User: The target is a DUF3168 domain-containing protein from Lachnospiraceae, possibly just one domain of it: MEPQQMLFTYLLTALRGKGYSVYDGALPLEDTPYPFIYLGDSQTVDENRKQVVQGMVYQTIHIWHNKESQRGTVSTIVLDVKMVCRELERQSGWIFSECSSQILPDNTTNKPLMHAVIEAGFKF

The starting design is a nanobody: EVQLVESGGGLVQAGGSLRLSCVASGIIVSLHMMAWYRQPPGNERDWVATIFLDLTFYADSVKGRFTVSRDNAKNTLYLQMNSLEPEDTATYYCWDYKNKIWGQGTLVTVSS

Here is the predicted structure of the unmutated complex.
Amino acid sequence: MEPQQMLFTYLLTALRGKGYSVYDGALPLEDTPYPFIYLGDSQTVDENRKQVVQGMVYQTIHIWHNKESQRGTVSTIVLDVKMVCRELERQSGWIFSECSSQILPDNTTNKPLMHAVIEAGFKF
Amino acid sequence: EVQLVESGGGLVQAGGSLRLSCVASGIIVSLHMMAWYRQPPGNERDWVATIFLDLTFYADSVKGRFTVSRDNAKNTLYLQMNSLEPEDTATYYCWDYKNKIWGQGTLVTVSS
Repeated sequence: MEPQQMLFTYLLTALRGKGYSVYDGALPLEDTPYPFIYLGDSQTVDENRKQVVQGMVYQTIHIWHNKESQRGTVSTIVLDVKMVCRELERQSGWIFSECSSQILPDNTTNKPLMHAVIEAGFKF
Repeated sequence: EVQLVESGGGLVQAGGSLRLSCVASGIIVSLHMMAWYRQPPGNERDWVATIFLDLTFYADSVKGRFTVSRDNAKNTLYLQMNSLEPEDTATYYCWDYKNKIWGQGTLVTVSS
């Protein structure tokens, strides 16, 4: 099984199990369900292509909220995502490399949004 | 010391079924990410199935025919193989991702 698909499926299932709205494709056409988590790009970098069990896998995770005053809510979701990642580490022995996380106001539209980005990396 | 011991392999006719077992010692199977791999004669080891955290994952070639499961009371990982085909002929190994330990393998031969 490819590490990208395993990590993606785990994150989707675990975060939905915590009650979050989690997407990986098109968002709902109406009434975007803020806050939500979006599973973005993923990448695998093999260290030894002859041995399937070694390398790095990365998953970008986005968190969006439509209330600028709700930074504390976004921070809580960031912590839950990191805890889900640590549980994968505990069971698989994959080494979780905490990548950078940022919480930024989004001003690319005239709507005040909060946006967090987590780059979750695992050495498998 | 962690040990994984596979059993249940043998000769079976195409369309038949087998259940493989992997008995573990030195770990608690339900707390580890565990997998089945297979090595067809003269080929590299191929991933078959993975189980952890109530999730199961399967290679496309076995999806719908094979089922991975575990019995916590017996500390045992299982692979139920149904609708076996000659291309399923291989030595089957269990794998513990956390300790990076293989079992010795159990041979499955599917005759046409």

How does it sit on the target?

Model: Its CDR2 lies along the target's first helix, with binder Thr50, Phe52, Leu53, Leu55 and Phe57 together covering target Met6, Thr9, Tyr10 and Thr13. Phe52 and Leu53 also reach target Leu88 and Gln91, respectively, on another helix. Around that helix's end, binder Met33 in CDR1 and Lys98 in CDR3 hydrogen-bond to the backbone of target Arg90, Gln91 and Ser92. Framework Trp47 rests against target Met1.

Residues are numbered sequentially along each chain, not by an antibody scheme. Both the structures and the effect of each mutation come from prediction, not measurement.

User: With that design as the baseline, what does p.Phe57Ser do?

Model: It is predicted to be deleterious. The CDR2 phenylalanine lies against target Met6 and Thr9, whereas the serine design cannot be placed reliably. A small polar side chain probably leaves that stretch of helix uncovered.

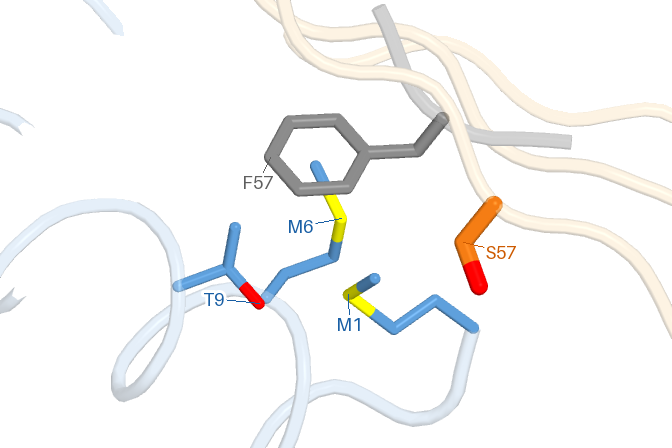
The binder's p.Phe57Ser is shown near target Met1, Met6 and Thr9, with the old side chain gray, the new one orange and target residues blue. These views use one predicted model apiece and draw its polar contacts as dashes; the text goes by what most predictions agree on, which may be fewer bonds.

User: What about p.Leu55Phe/p.Phe57Tyr?

Model: The calculation disfavors the pair. Binder Leu55 sits against target Tyr10 and Thr13, next to the patch under Phe57. Both replacements are larger and might crowd the helix, but the pose becomes uncertain and neither can be singled out.

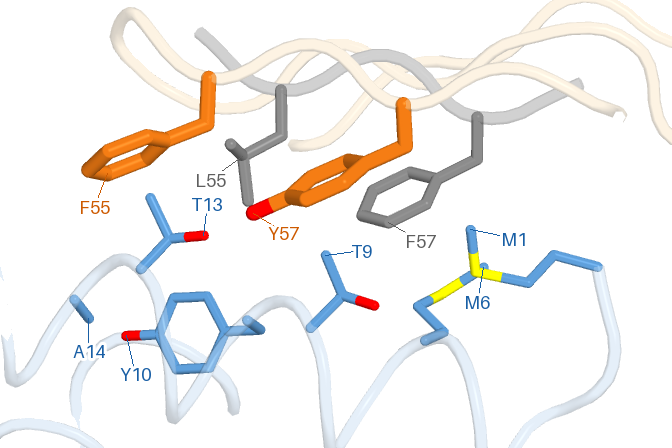
The p.Leu55Phe/p.Phe57Tyr pair appears with target Met6, Thr9, Tyr10 and Thr13.

User: And p.Leu53Phe/p.Phe57Met?

Model: This is predicted to be damaging. Binder Leu53 spans target Tyr10 and Gln91. It becomes a rigid ring while the ring at 57 becomes a flexible chain, and no dependable arrangement emerges. Staying hydrophobic is apparently not enough.

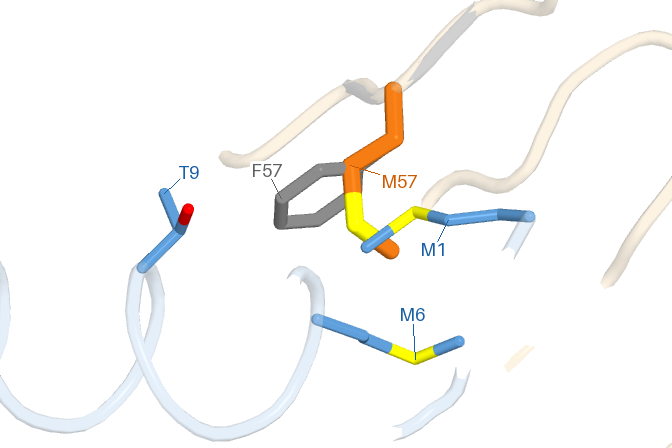
Overlaid on the earlier design's pose, p.Phe57Met is shown with target Met1, Met6 and Thr9.

User: How does p.Ser30Ala/p.Tyr97Asp fare?

Model: It is disfavored. Binder Ser30 in CDR1 only grazes target Gln91, and Tyr97 in CDR3 brushes target Met6, Ser92 and Trp94. A short, charged aspartate may suit that partly nonpolar spot poorly, though without a trustworthy pose the cause stays open.

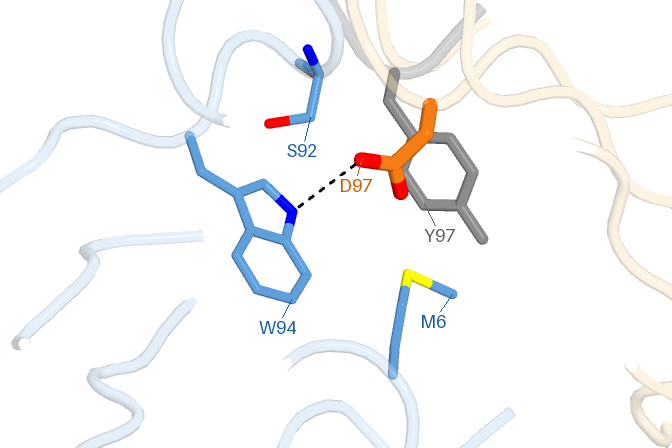
The p.Tyr97Asp site is shown beside target Met6, Ser92 and Trp94.

User: What happens with p.Leu31Ile/p.Leu55Thr?

Model: The combination is predicted to be deleterious, and its placement is unclear. Binder Leu31 has only a glancing contact with target Gln91. Threonine at 55 offers less nonpolar surface to target Tyr10 and Thr13, a plausible cost that cannot be separated from the CDR1 mutation.

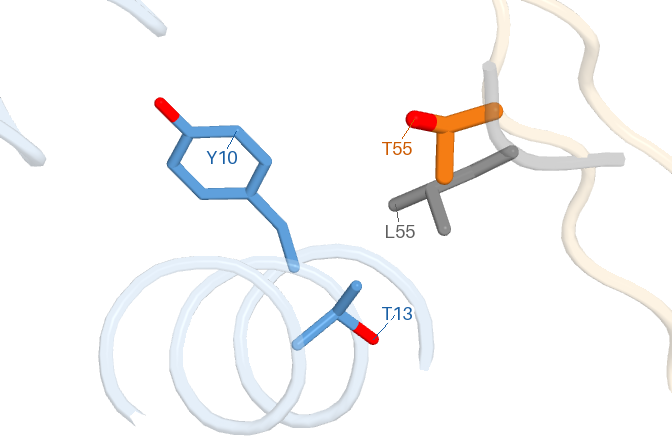
This view shows p.Leu55Thr with target Tyr10 and Thr13.

User: What does p.Phe52Trp do?

Model: The calculation disfavors it. Binder Phe52 sits between the two helices, touching target Tyr10 and Leu88. With tryptophan the nanobody has no well-defined position, which suggests that the double ring needs more room than is available.

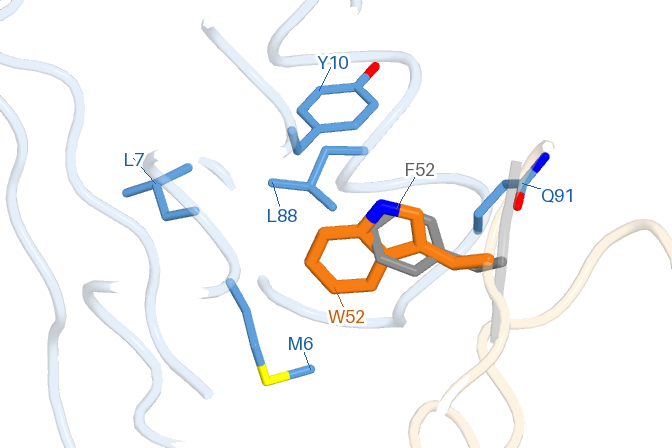
The p.Phe52Trp site is drawn among target Met6, Tyr10, Leu88 and Gln91.

User: And p.His32Tyr/p.Leu53Phe?

Model: Together they are predicted to be damaging. Binder His32 skims target Gln91, which Leu53 also contacts. Two larger side chains could crowd it, but the resulting pose is too uncertain to tell. Phe53 has now appeared in two disfavored designs, neither time alone.

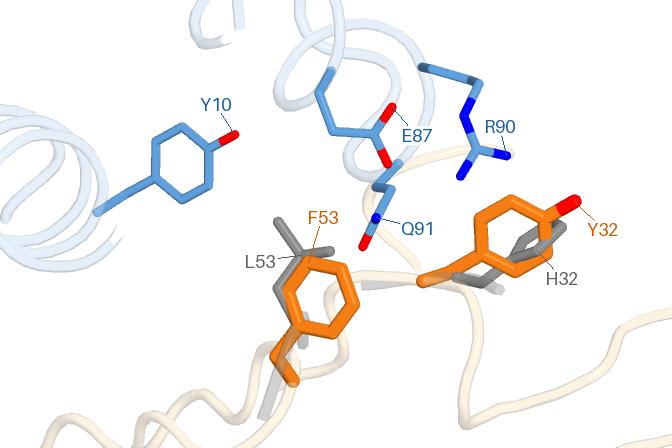
The p.His32Tyr/p.Leu53Phe pair is shown near target Tyr10, Glu87, Arg90 and Gln91.

User: What about p.Phe57Leu/p.Lys98Gln?

Model: That design is disfavored, and it cannot be positioned with confidence. Binder Lys98 lies along target Ser92 and Gly93 and hydrogen-bonds to the backbone of Arg90. A positive charge generally suits the exposed carbonyls at a helix end, so losing it may matter, as may losing the ring at 57.

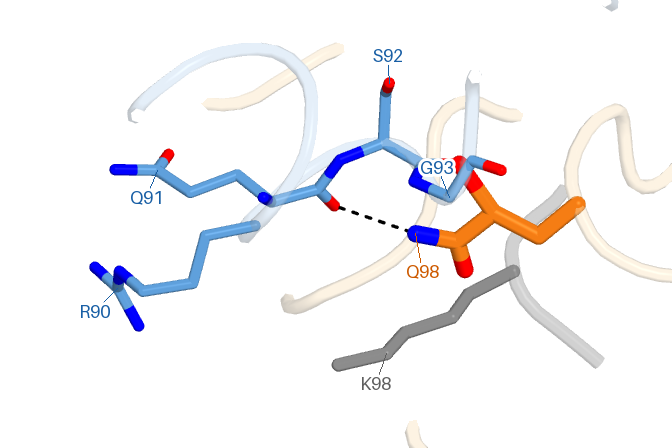
The p.Lys98Gln site appears with target Arg90, Gln91, Ser92 and Gly93.

User: What does p.Phe52Thr do?

Model: It is predicted to be beneficial and becomes the baseline. Threonine keeps the contact with target Tyr10 but gives up Leu88. Binder Met33 now leans against target Leu88 and Gln91, and Leu53 gains a backbone hydrogen bond to Gln91, although Leu53 leaves target Tyr10 and Phe57 leaves Met6. Given the tryptophan result, a smaller residue here probably lets the loops settle closer around target Gln91.

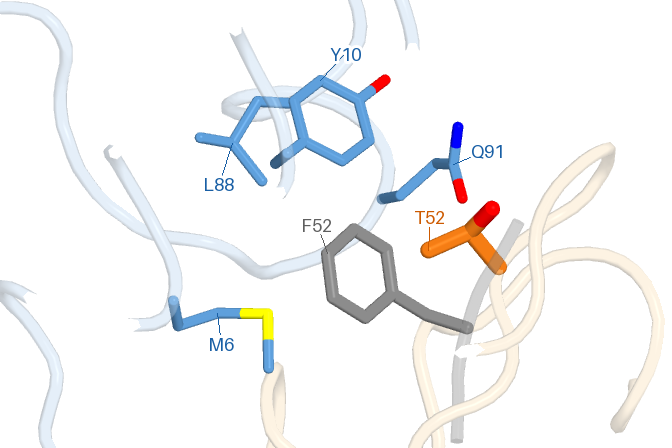
The p.Phe52Thr site is shown among target Met6, Tyr10, Leu88 and Gln91.

User: On that baseline, how does p.Leu31Glu/p.Tyr97Glu fare?

Model: The calculation favors it, so both mutations carry forward. Binder Glu97 keeps tyrosine's contact with target Ser92 and adds a hydrogen bond to Trp94, whose indole NH is a natural partner for a carboxylate. Glu31 only skirts target Arg90 and Gln91, and binder Met33 loses target Leu88. The new bond is an appealing explanation, but this design does not isolate it.

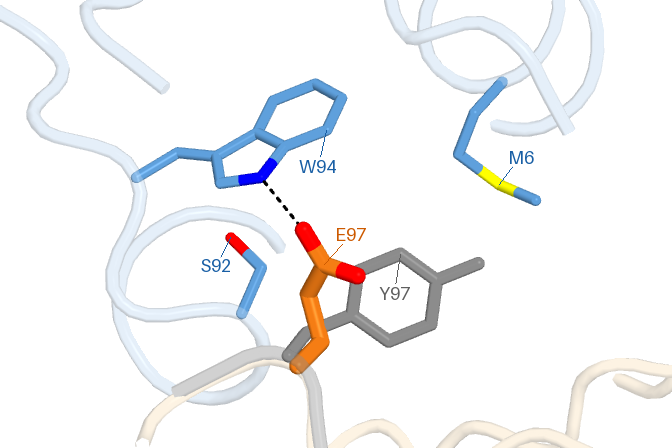
This close-up shows p.Tyr97Glu with target Met6, Ser92 and Trp94.

User: What happens with p.Glu97Val?

Model: It is predicted to be deleterious. Valine still touches target Ser92 but cannot make the hydrogen bond to Trp94. As this is a single mutation, it supports the idea that reaching target Trp94 matters.

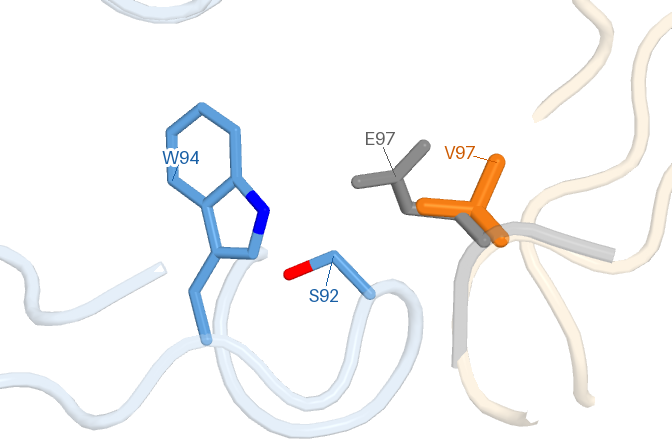
The p.Glu97Val site is drawn beside target Ser92 and Trp94.

User: And p.Leu53His/p.Glu97Met?

Model: The pair is predicted to be neutral, so the baseline stays. Binder Met97 trades the hydrogen bond for packing against target Met6 and Trp94, while keeping Ser92. His53 retains the backbone bond to target Gln91 without leucine's packing. Elsewhere, binder Glu31 forms a salt bridge with target Arg90, and Met33 meets target Tyr10. Gains and losses may cancel.

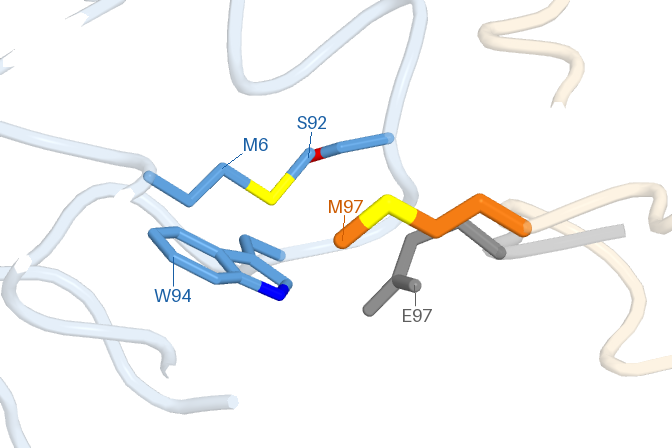
The p.Glu97Met site appears with target Met6, Ser92 and Trp94.

User: What about p.His32Asn/p.Leu55Val?

Model: This is predicted to be tolerated, with no clear gain, and is not kept. Binder Asn32 stays at the fringe of target Gln91, and Val55 covers target Tyr10, Thr13 and Ala14 as leucine now does. Binder Met33 picks up target Leu88, Glu97 picks up Met6, and Phe57 swaps target Thr13 for Met1. A smaller aliphatic residue seems adequate at 55 in this pairing.

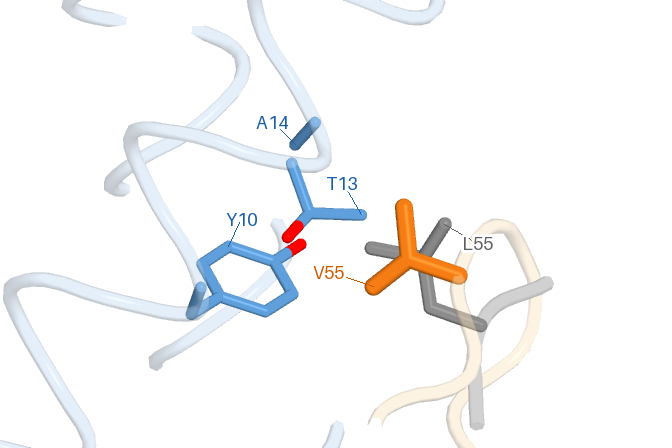
This view shows p.Leu55Val against target Tyr10, Thr13 and Ala14.

User: What does p.Phe57Tyr do by itself?

Model: The calculation disfavors it. In this baseline binder Phe57 lies over target Thr9, Tyr10 and Thr13, and tyrosine touches the same residues. The contacts therefore do not explain the loss, though the added hydroxyl may pay a desolvation cost.

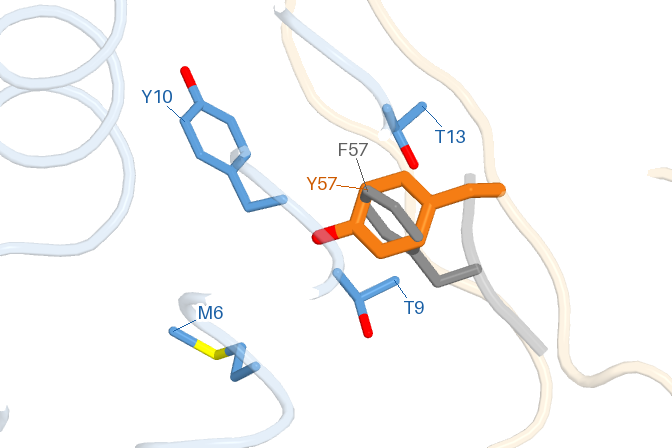
The p.Phe57Tyr site is shown with target Met6, Thr9, Tyr10 and Thr13.

User: And p.Asp54Asn/p.Phe57Leu?

Model: That design is predicted to be damaging. Binder Asp54 has no lasting target contact, and asparagine just brushes target Glu87. Leu57 keeps phenylalanine's partners, and binder Met33 regains target Leu88, so no missing contact accounts for it. Leucine may cover the helix less well than a flat ring, but the lost charge at 54 could also contribute.

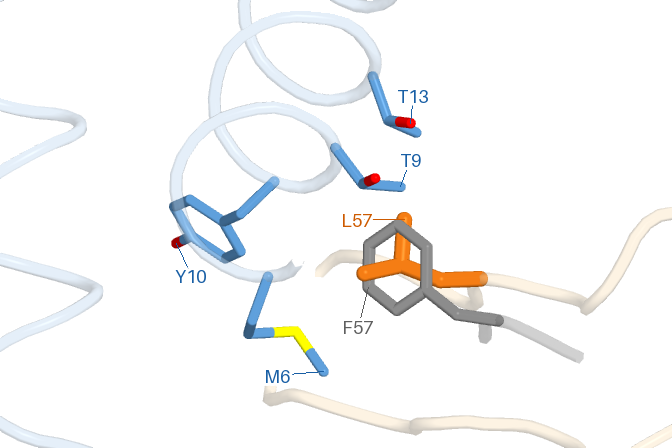
The p.Phe57Leu site is drawn against target Met6, Thr9, Tyr10 and Thr13.

User: How does p.Glu31Thr/p.Thr52Lys fare?

Model: It is predicted to be strongly deleterious, leaving no credible pose. A long, charged lysine replaces the compact threonine beside target Tyr10, and the acid near target Arg90 disappears. Poor accommodation of lysine would fit the other results at 52, although the two effects are not separated.

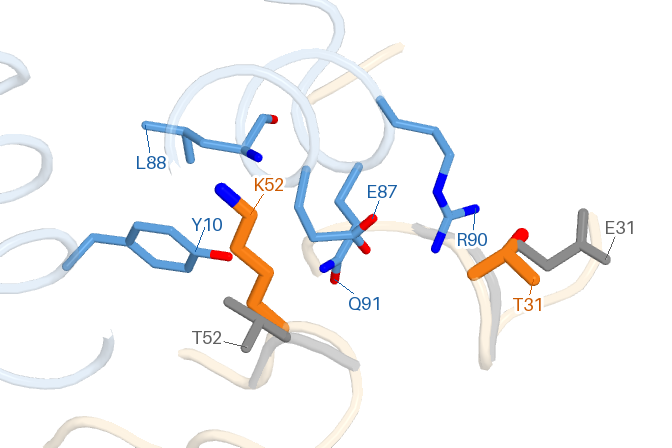
Overlaid on the earlier design's pose, p.Glu31Thr/p.Thr52Lys is shown with target Tyr10, Leu88, Arg90 and Gln91.

User: What about p.Leu55Ile/p.Lys98Glu?

Model: The pair is disfavored. Binder Glu98 keeps the main-chain bond to target Ser92 but loses lysine's bond to the Arg90 backbone, as expected when an acid replaces a donor. Ile55 no longer reaches target Ala14.

The interface also shifts. Binder Tyr37 loses its hydrogen bond to the backbone of target Met1, Leu53 loses its bond to Gln91, and Phe57 leaves Thr13. A new bond from binder Thr52 to target Gln91 and packing of Leu53 against target Tyr10 and Glu87 apparently do not compensate.

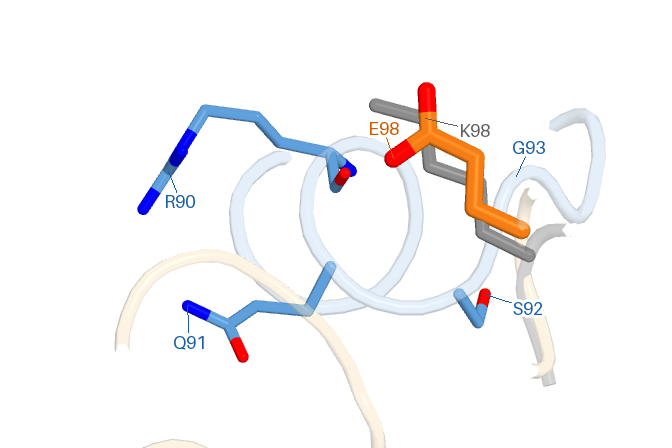
The p.Lys98Glu site appears beside target Arg90, Gln91, Ser92 and Gly93.

User: What happens with p.Leu53His/p.Asp54Glu?

Model: This is predicted to be advantageous and becomes the baseline. Binder His53 keeps the backbone bond to target Gln91 while giving up leucine's packing, and Glu54, like aspartate, makes no stable contact. The gains lie elsewhere: binder Glu31 forms a salt bridge with target Arg90, and Glu97 presses against target Trp94. That bridge also accompanied His53 earlier, hinting at an indirect effect, but neither mutation appears alone.

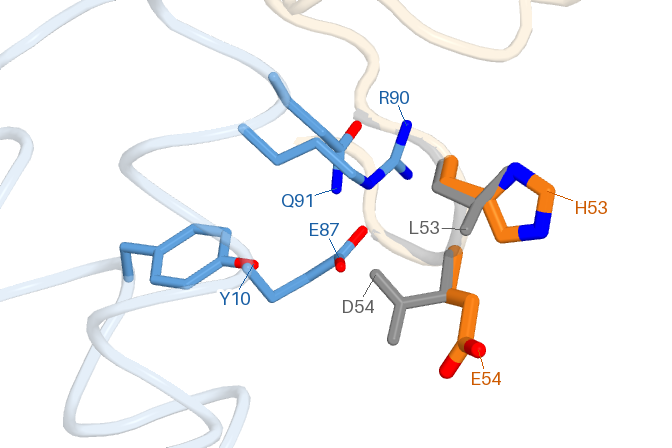
The p.Leu53His/p.Asp54Glu pair is shown near target Tyr10, Glu87, Arg90 and Gln91.

User: And p.Glu31Asp?

Model: It is predicted to be neutral, so Glu31 stays. The shorter acid still pairs with target Arg90, although binder Glu97 loses its packing against target Trp94. Charge seems to matter more than length at 31.

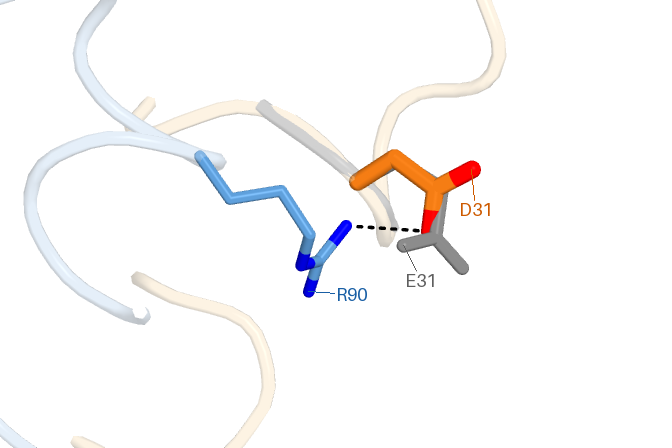
This close-up shows p.Glu31Asp with target Arg90.

User: Which design comes out best overall?

Model: The one carrying p.Leu31Glu/p.Phe52Thr/p.Leu53His/p.Asp54Glu/p.Tyr97Glu: EVQLVESGGGLVQAGGSLRLSCVASGIIVSEHMMAWYRQPPGNERDWVATITHELTFYADSVKGRFTVSRDNAKNTLYLQMNSLEPEDTATYYCWDEKNKIWGQGTLVTVSS

The calculation favors it over the start by a wide margin, though its predicted interface is only moderately confident and real binding is unknown.

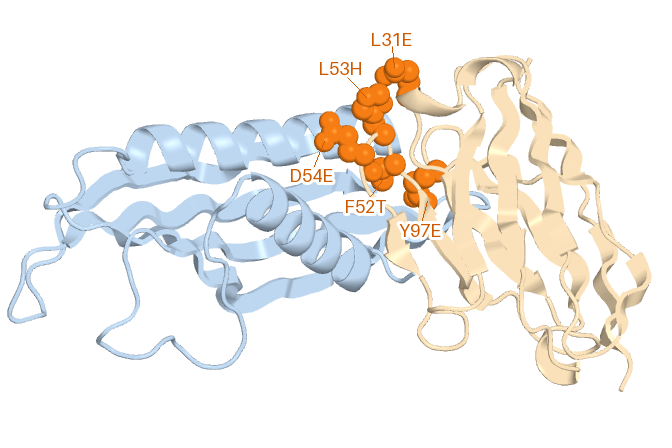
The whole final complex is shown with the target pale blue, the binder pale orange and side chains that differ from the start as orange spheres.

User: So what does this target want from a binder?

Model: The predictions favor mostly nonpolar cover along the target's first helix. That means binder Phe57 over target Thr9, Tyr10 and Thr13, leucine or perhaps valine at 55, and a compact threonine at 52 beside target Tyr10. Binder Thr50 and Met33 meet target Met6, while framework Tyr37 and Trp47 hold target Met1, although none of those positions is varied here.

Around target Arg90 to Trp94, they favor polar anchors: an acid at binder 31 for Arg90, backbone bonds from Met33 and His53 to Gln91, and Lys98 bonding to the backbone at the helix end. Position 97 appears to need a side chain that reaches target Trp94, with glutamate retained and methionine a possible alternative.

On single-mutation evidence, the predictions argue against large aromatics at 52, serine or tyrosine at 57, and valine at 97. With less certainty, because the mutations come in pairs, they also argue against lysine at 52, phenylalanine at 53, and replacing Lys98 with glutamine or glutamate.